The target is ribulose-phosphate 3-epimerase from Chloroflexota.

Target sequence: MVSEARVLIAPSVLSANFADLGREVRAVTDAGADLIHVDIMDGLFVPAISFGEVVVDAIRANTDVPLNIHLMIQEPETLLSTFAKVESDQILVHAEACGHLHRTVCRIKDKGNQVGVAINPGTPLSAVEDVLPLLDMVMICR

Starting binder sequence: REPIVIHAFNVAAVRRALAERDLRRFADEDDELVRRVVELARERGLEATPVPSDDSVLIRLRRRR

Every structure described here is computed, and every statement about binding is a prediction drawn from a modeled interface rather than a measurement.

The variant R1→S + R21→V ranks better than the starting design. In the binder's first helix, R21 forms a salt bridge with target D34 but also sits close to the positive target R6. Valine gives up both interactions and rests against target V7, while S1 loses the contact with target L8. Relief of charge repulsion may contribute, though the two changes are not tested separately. This variant becomes the reference, the design on which further changes are made and against which they are judged.

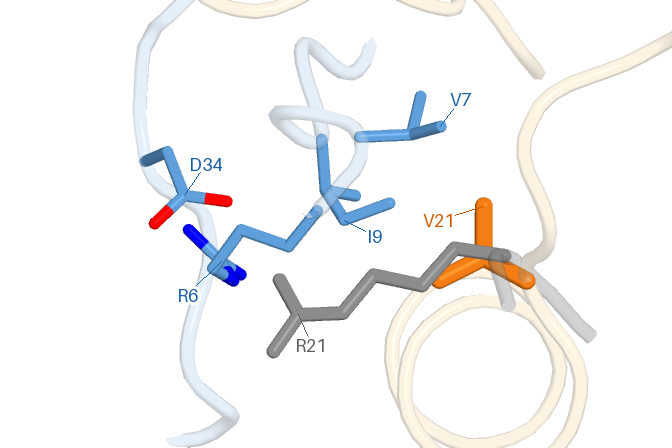
R21→V beside target R6, V7, I9 and D34, with the old side chain gray, the new one orange and target residues blue. Only one of the repeated predictions is pictured each time, with dashes for its possible hydrogen bonds; some don't hold up in repeat predictions, and the text doesn't count them.

With L40→W + R44→K, both in the second helix, predicted binding is much weaker. Tryptophan keeps the leucine's contacts with target L125, E129 and L132 and adds V128, but lysine fails to maintain the arginine's salt bridge to target E129. Preserving a charge does not necessarily preserve an ion pair.

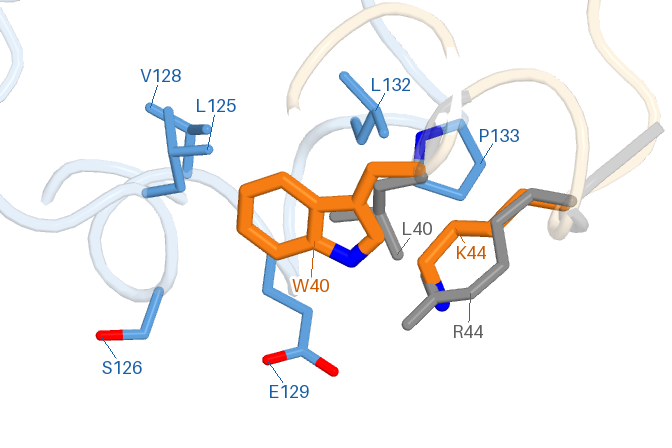
L40→W + R44→K with target L125, S126, V128, E129, L132 and P133.

D31→F + D55→E ranks far worse. Phenylalanine trades the salt bridge between binder loop residue D31 and target R142 for contact with target I140. E55, in another loop, retains the backbone hydrogen bond to R142, so the lost charge pairing is the more visible cost.

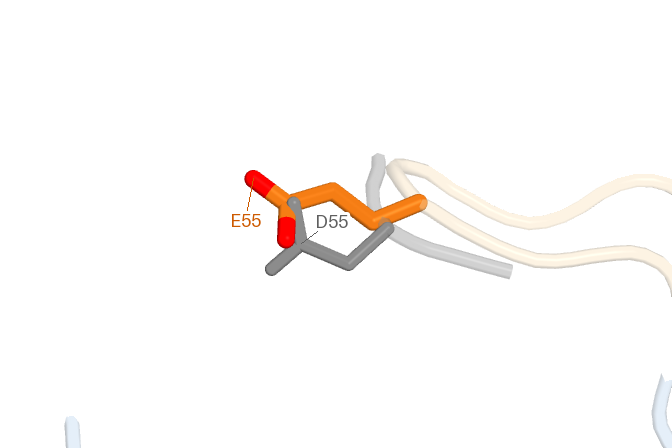
D55→E, with no target residue near enough to be drawn.

L33→W + D55→N is computed to be strongly unfavorable. L33, in the second helix, fits against target I119, L125 and I140. Tryptophan leaves both isoleucines and lies along target T123, P124 and L125, which suggests that it is too bulky for the original site. N55 keeps the backbone bond to target R142.

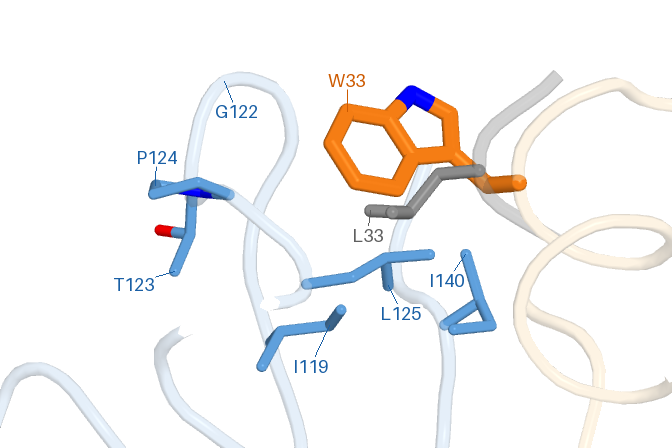
L33→W with target I119, G122, T123, P124, L125 and I140.

I6→L + L33→N is predicted to weaken binding. In the first strand, L6 exchanges contact with target H37 for I9 and P11 and makes backbone hydrogen bonds to target A10 and S12. The short, polar N33, however, only grazes target L125 and I140, and that lost packing may outweigh the gain.

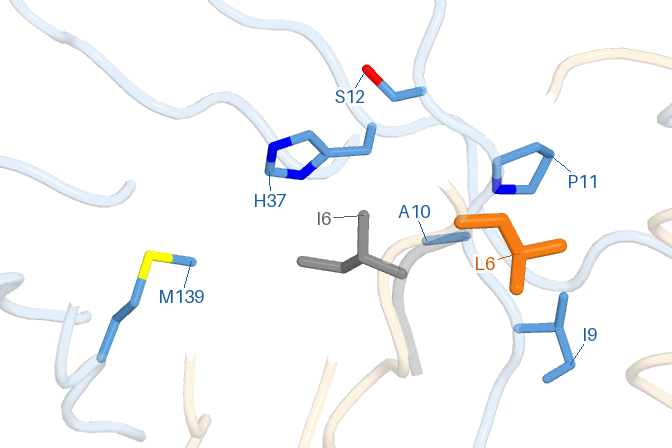
I6→L with target I9, A10, P11, S12, H37 and M139.

The variant D55→L + R63→D ranks far worse. The backbone bond from position 55 to target R142 survives, and binder R63 has only a marginal contact with target P133 to lose, so these contacts explain little. All three variants that replace D55 fare badly, perhaps because aspartate supports the loop's shape, but each carries a second change.

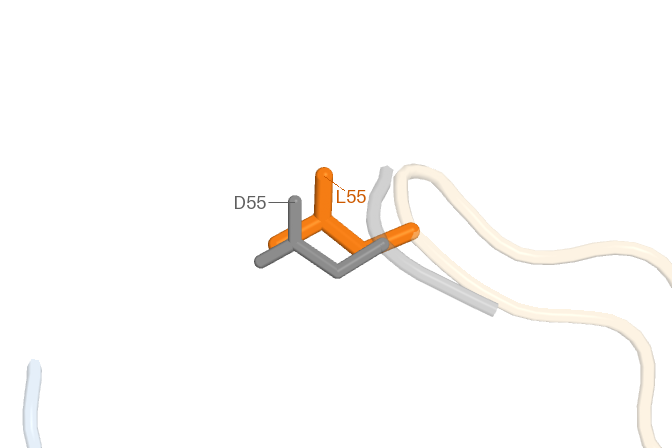
D55→L, with no target residue within drawing range.

Predicted binding is weaker for E2→N + I6→N. Near the binder's N-terminus, N2 loses the contacts with target R6 and L8. N6 gives up target H37 and only brushes the stretch from I9 to S12, as neighboring binder residues also lose contacts. Asparagine, a poor strand former, may loosen this edge of the interface.

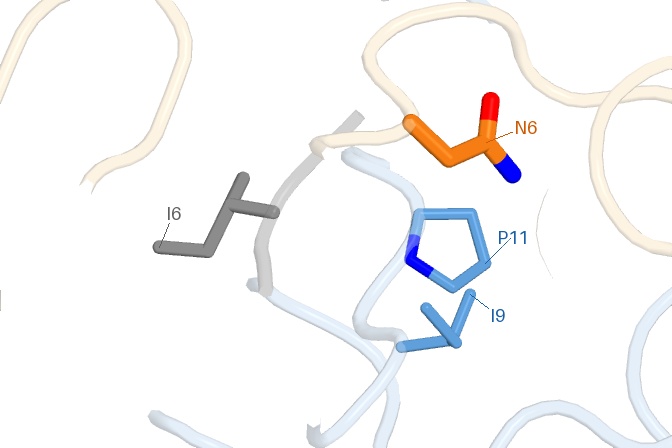
I6→N with target I9 and P11, the old binder superimposed on the new pose.

P3→I + N10→S + V37→L + L58→M is predicted to strengthen binding. In the first strand, I3 packs against target L8, L35 and M137, where proline offered a backbone bond to L8. In the second helix, L37 adds target L132 and I140 to the valine's L125 and V138. In the third strand, M58 reaches target L92 as well as M137 and M139. Loop position 10 remains barely in touch with target V28. Fuller hydrophobic packing is a plausible cause, though no single change can be credited. All four enter the reference.

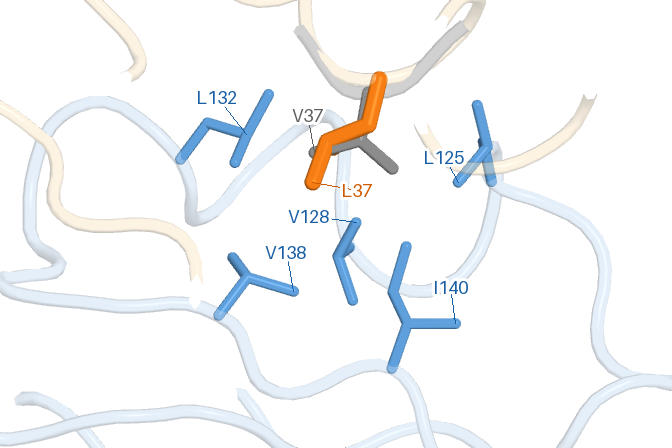
V37→L with target L125, V128, L132, V138 and I140.

A17→L + L40→W is predicted to be very damaging. In the first helix, L17 touches target I9 just as alanine does, while nearby binder V14 loses target P11 and A33. W40 leaves target L132 for L125 and S126. Both variants containing W40 rank far worse, hinting that the large ring is poorly accommodated.

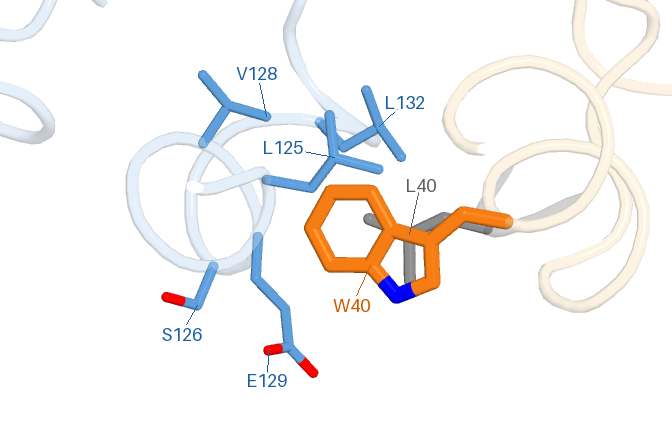
L40→W with target L125, S126, V128, E129 and L132.

F9→M + R15→I ranks worse. From the loop after the first strand, binder F9 sits in a broad pocket that includes target P11, V13, A16, V25, V28 and I36. Methionine keeps most of these contacts but misses I36. Since binder R15 scarcely meets target A31 to begin with, poorer filling of the pocket is the likelier explanation.

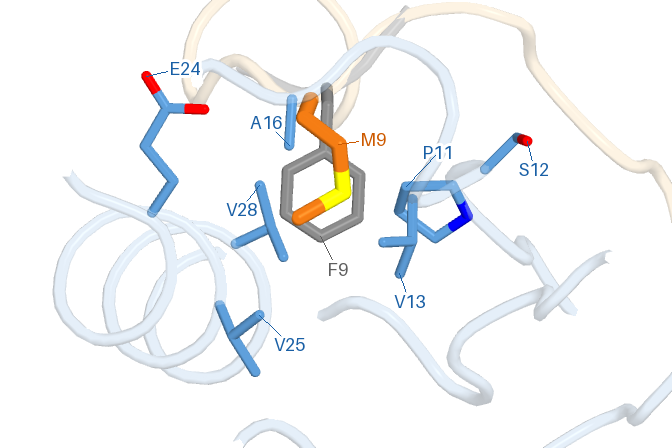
F9→M with target P11, S12, V13, A16, E24, V25 and V28.

For F9→I + R60→L, predicted binding is much weaker. The shorter, branched I9 retains only target V13, A16, V25 and V28. In the third strand, L60 cannot make the arginine's hydrogen bonds to target Q114 and the backbone of D136. Either loss could matter.

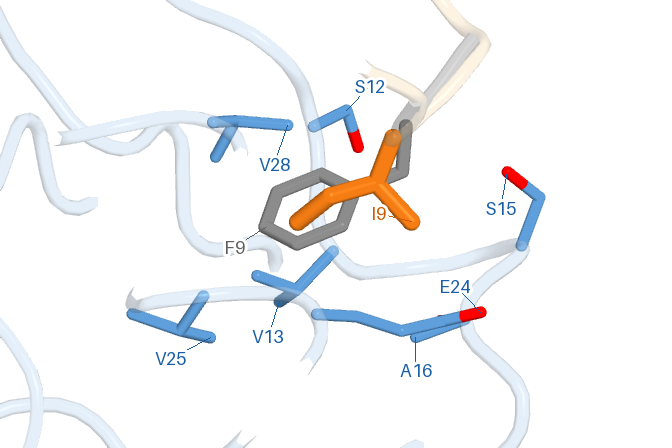
F9→I with target S12, V13, S15, A16, E24, V25 and V28.

E2→A + R60→Y is computed to be unfavorable. A2 keeps its backbone bond to target L8 and adds one to R6. Y60 still lies against target M137 but loses the bonds to Q114 and D136, again suggesting that the arginine's polar tip is useful.

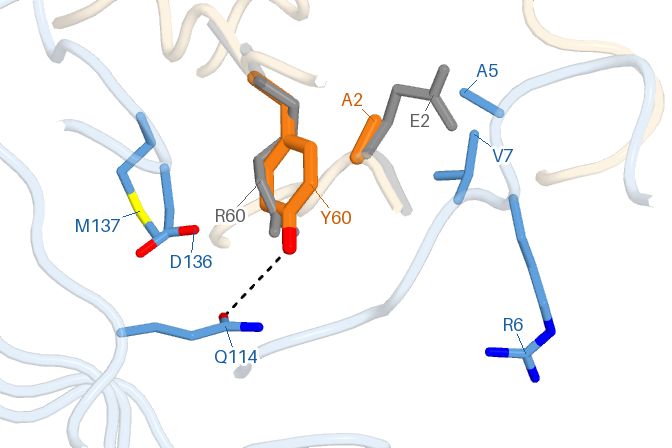
E2→A + R60→Y with target A5, R6, V7, Q114, D136 and M137.

E2→P + I4→L is predicted to be advantageous. P2 preserves the backbone bond to target L8. In the first strand, L4 keeps its backbone bonds to target L8 and A10 and its packing against I9, while releasing V7. The contacts do not account for the gain, although proline may help by stiffening the approach to the strand. Both changes are carried into the reference.

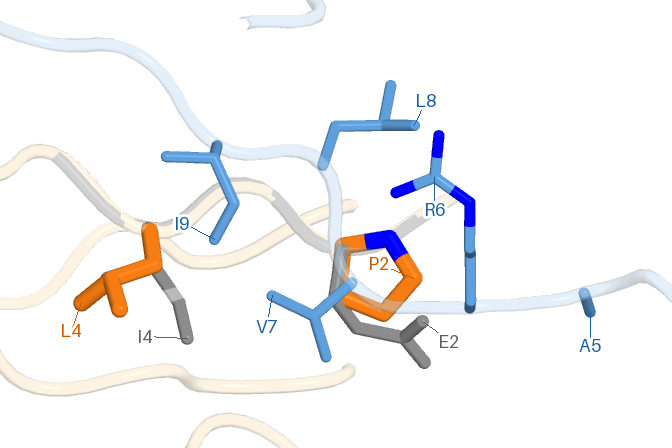
E2→P + I4→L with target A5, R6, V7, L8 and I9.

The variant I3→M + F9→E ranks worse. M3 exchanges target M137 for A10 and N68. E9 makes a hydrogen bond to the backbone of target V25, but loses several contacts, including P11 and I36, and brings a negative charge near target E24. A carboxylate appears ill suited to this largely nonpolar pocket.

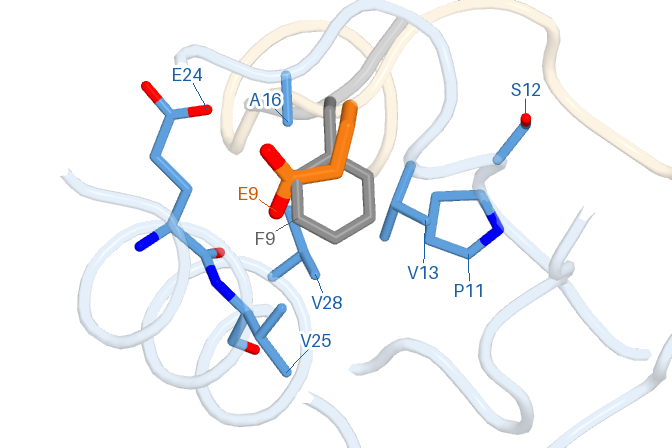
F9→E with target P11, S12, V13, A16, E24, V25 and V28.

L18→R + L33→E is predicted to be tolerated, ranking about level with the reference, which stays unchanged. In the first helix, R18 keeps target I9, loses G32, and gains a salt bridge to D34 and a hydrogen bond to the V7 backbone, at the price of approaching target R6. E33 still packs against target L125 and I140, presumably through its methylene groups. Gains and losses may cancel, or both changes may be nearly neutral.

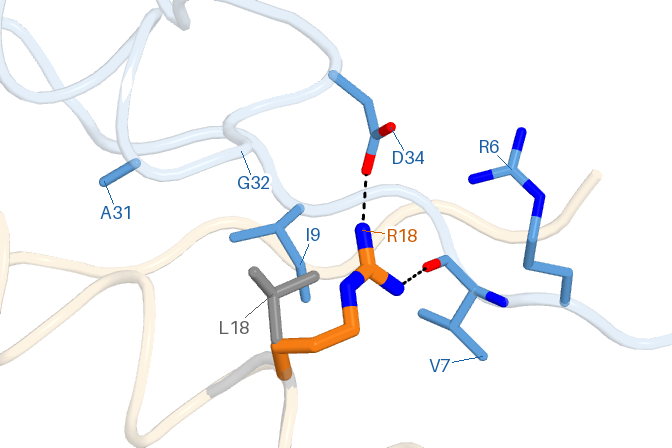
L18→R with target R6, V7, I9, A31, G32 and D34.

P2→Q + M58→S is predicted to weaken binding greatly. Q2 holds the backbone bond to target L8 and adds contact with V7. S58 retains only target M137, losing L92 and M139. Serine probably leaves this hydrophobic patch underfilled, although the removal of proline may also count.

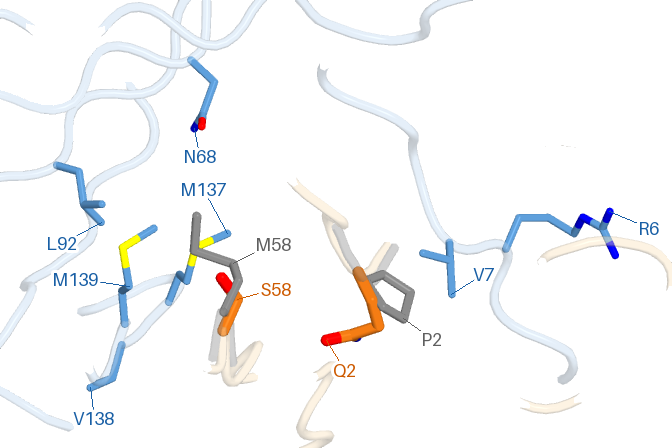
P2→Q + M58→S with target R6, V7, N68, L92, M137, V138 and M139.

V5→N + I6→K + M58→F + I59→F ranks far worse. In the first strand, N5 loses target H37. K6 touches target S12 and H37 but lacks the packing on I9 and P11 and the backbone bonds to A10 and S12 that isoleucine makes in this reference. The binder's N-terminus also loses its hold on target L8. In the third strand, F58 keeps only target M139, whereas F59 preserves the contacts with V138 and I140. Disrupted strand pairing and poorer packing at position 58 are both plausible causes.

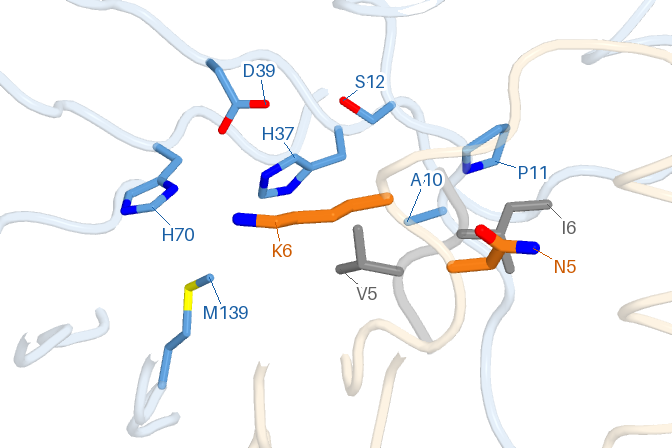
V5→N + I6→K with target A10, P11, S12, H37, D39, H70 and M139.

The best design is therefore the reference carrying R1→S + E2→P + P3→I + I4→L + N10→S + R21→V + V37→L + L58→M. It ranks far better than the start, and its interface is predicted with confidence.

Final binder sequence: SPILVIHAFSVAAVRRALAEVDLRRFADEDDELVRRLVELARERGLEATPVPSDDSVMIRLRRRR

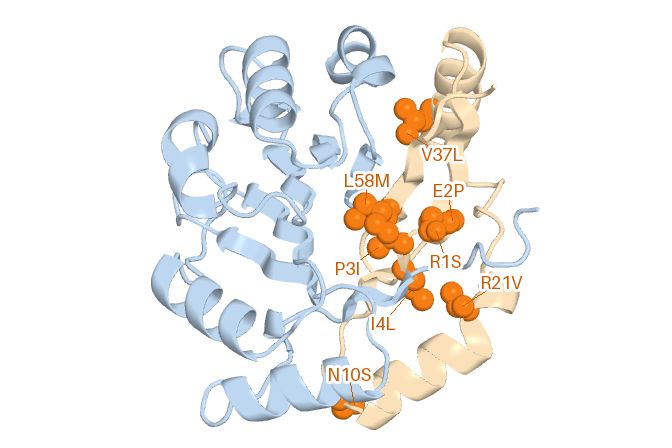
The final complex, with the target pale blue, the binder pale orange and side chains that differ from the start as orange spheres.

For this target, the predictions favor a binder that pairs its backbone along two stretches: binder positions 2, 4 and 6 with target L8 to S12, and positions 55, 57, 59 and 61 with target D136 to R142. Aliphatic side chains suit positions 3 to 6, and a flexible hydrophobic residue such as methionine suits position 58. Phenylalanine is preferred at position 9, where it alone among the residues tried reaches target I36. Leucines at 33, 37 and 40 cover the surface around target L125, L132 and I140, although glutamate at 33 is tolerated alongside R18. Proline at 2 and valine at 21 also belong to favored combinations.

Among the binder's polar residues, the predictions favor keeping D31 opposite target R142, R44 opposite E129, R60 near Q114, and D55 in its loop. They argue against tryptophan at 33 or 40, asparagine at 33, polar residues at 5 and 6, smaller or charged residues at 9, and serine or phenylalanine at 58. Because every variant combines changes, each of these preferences remains an inference.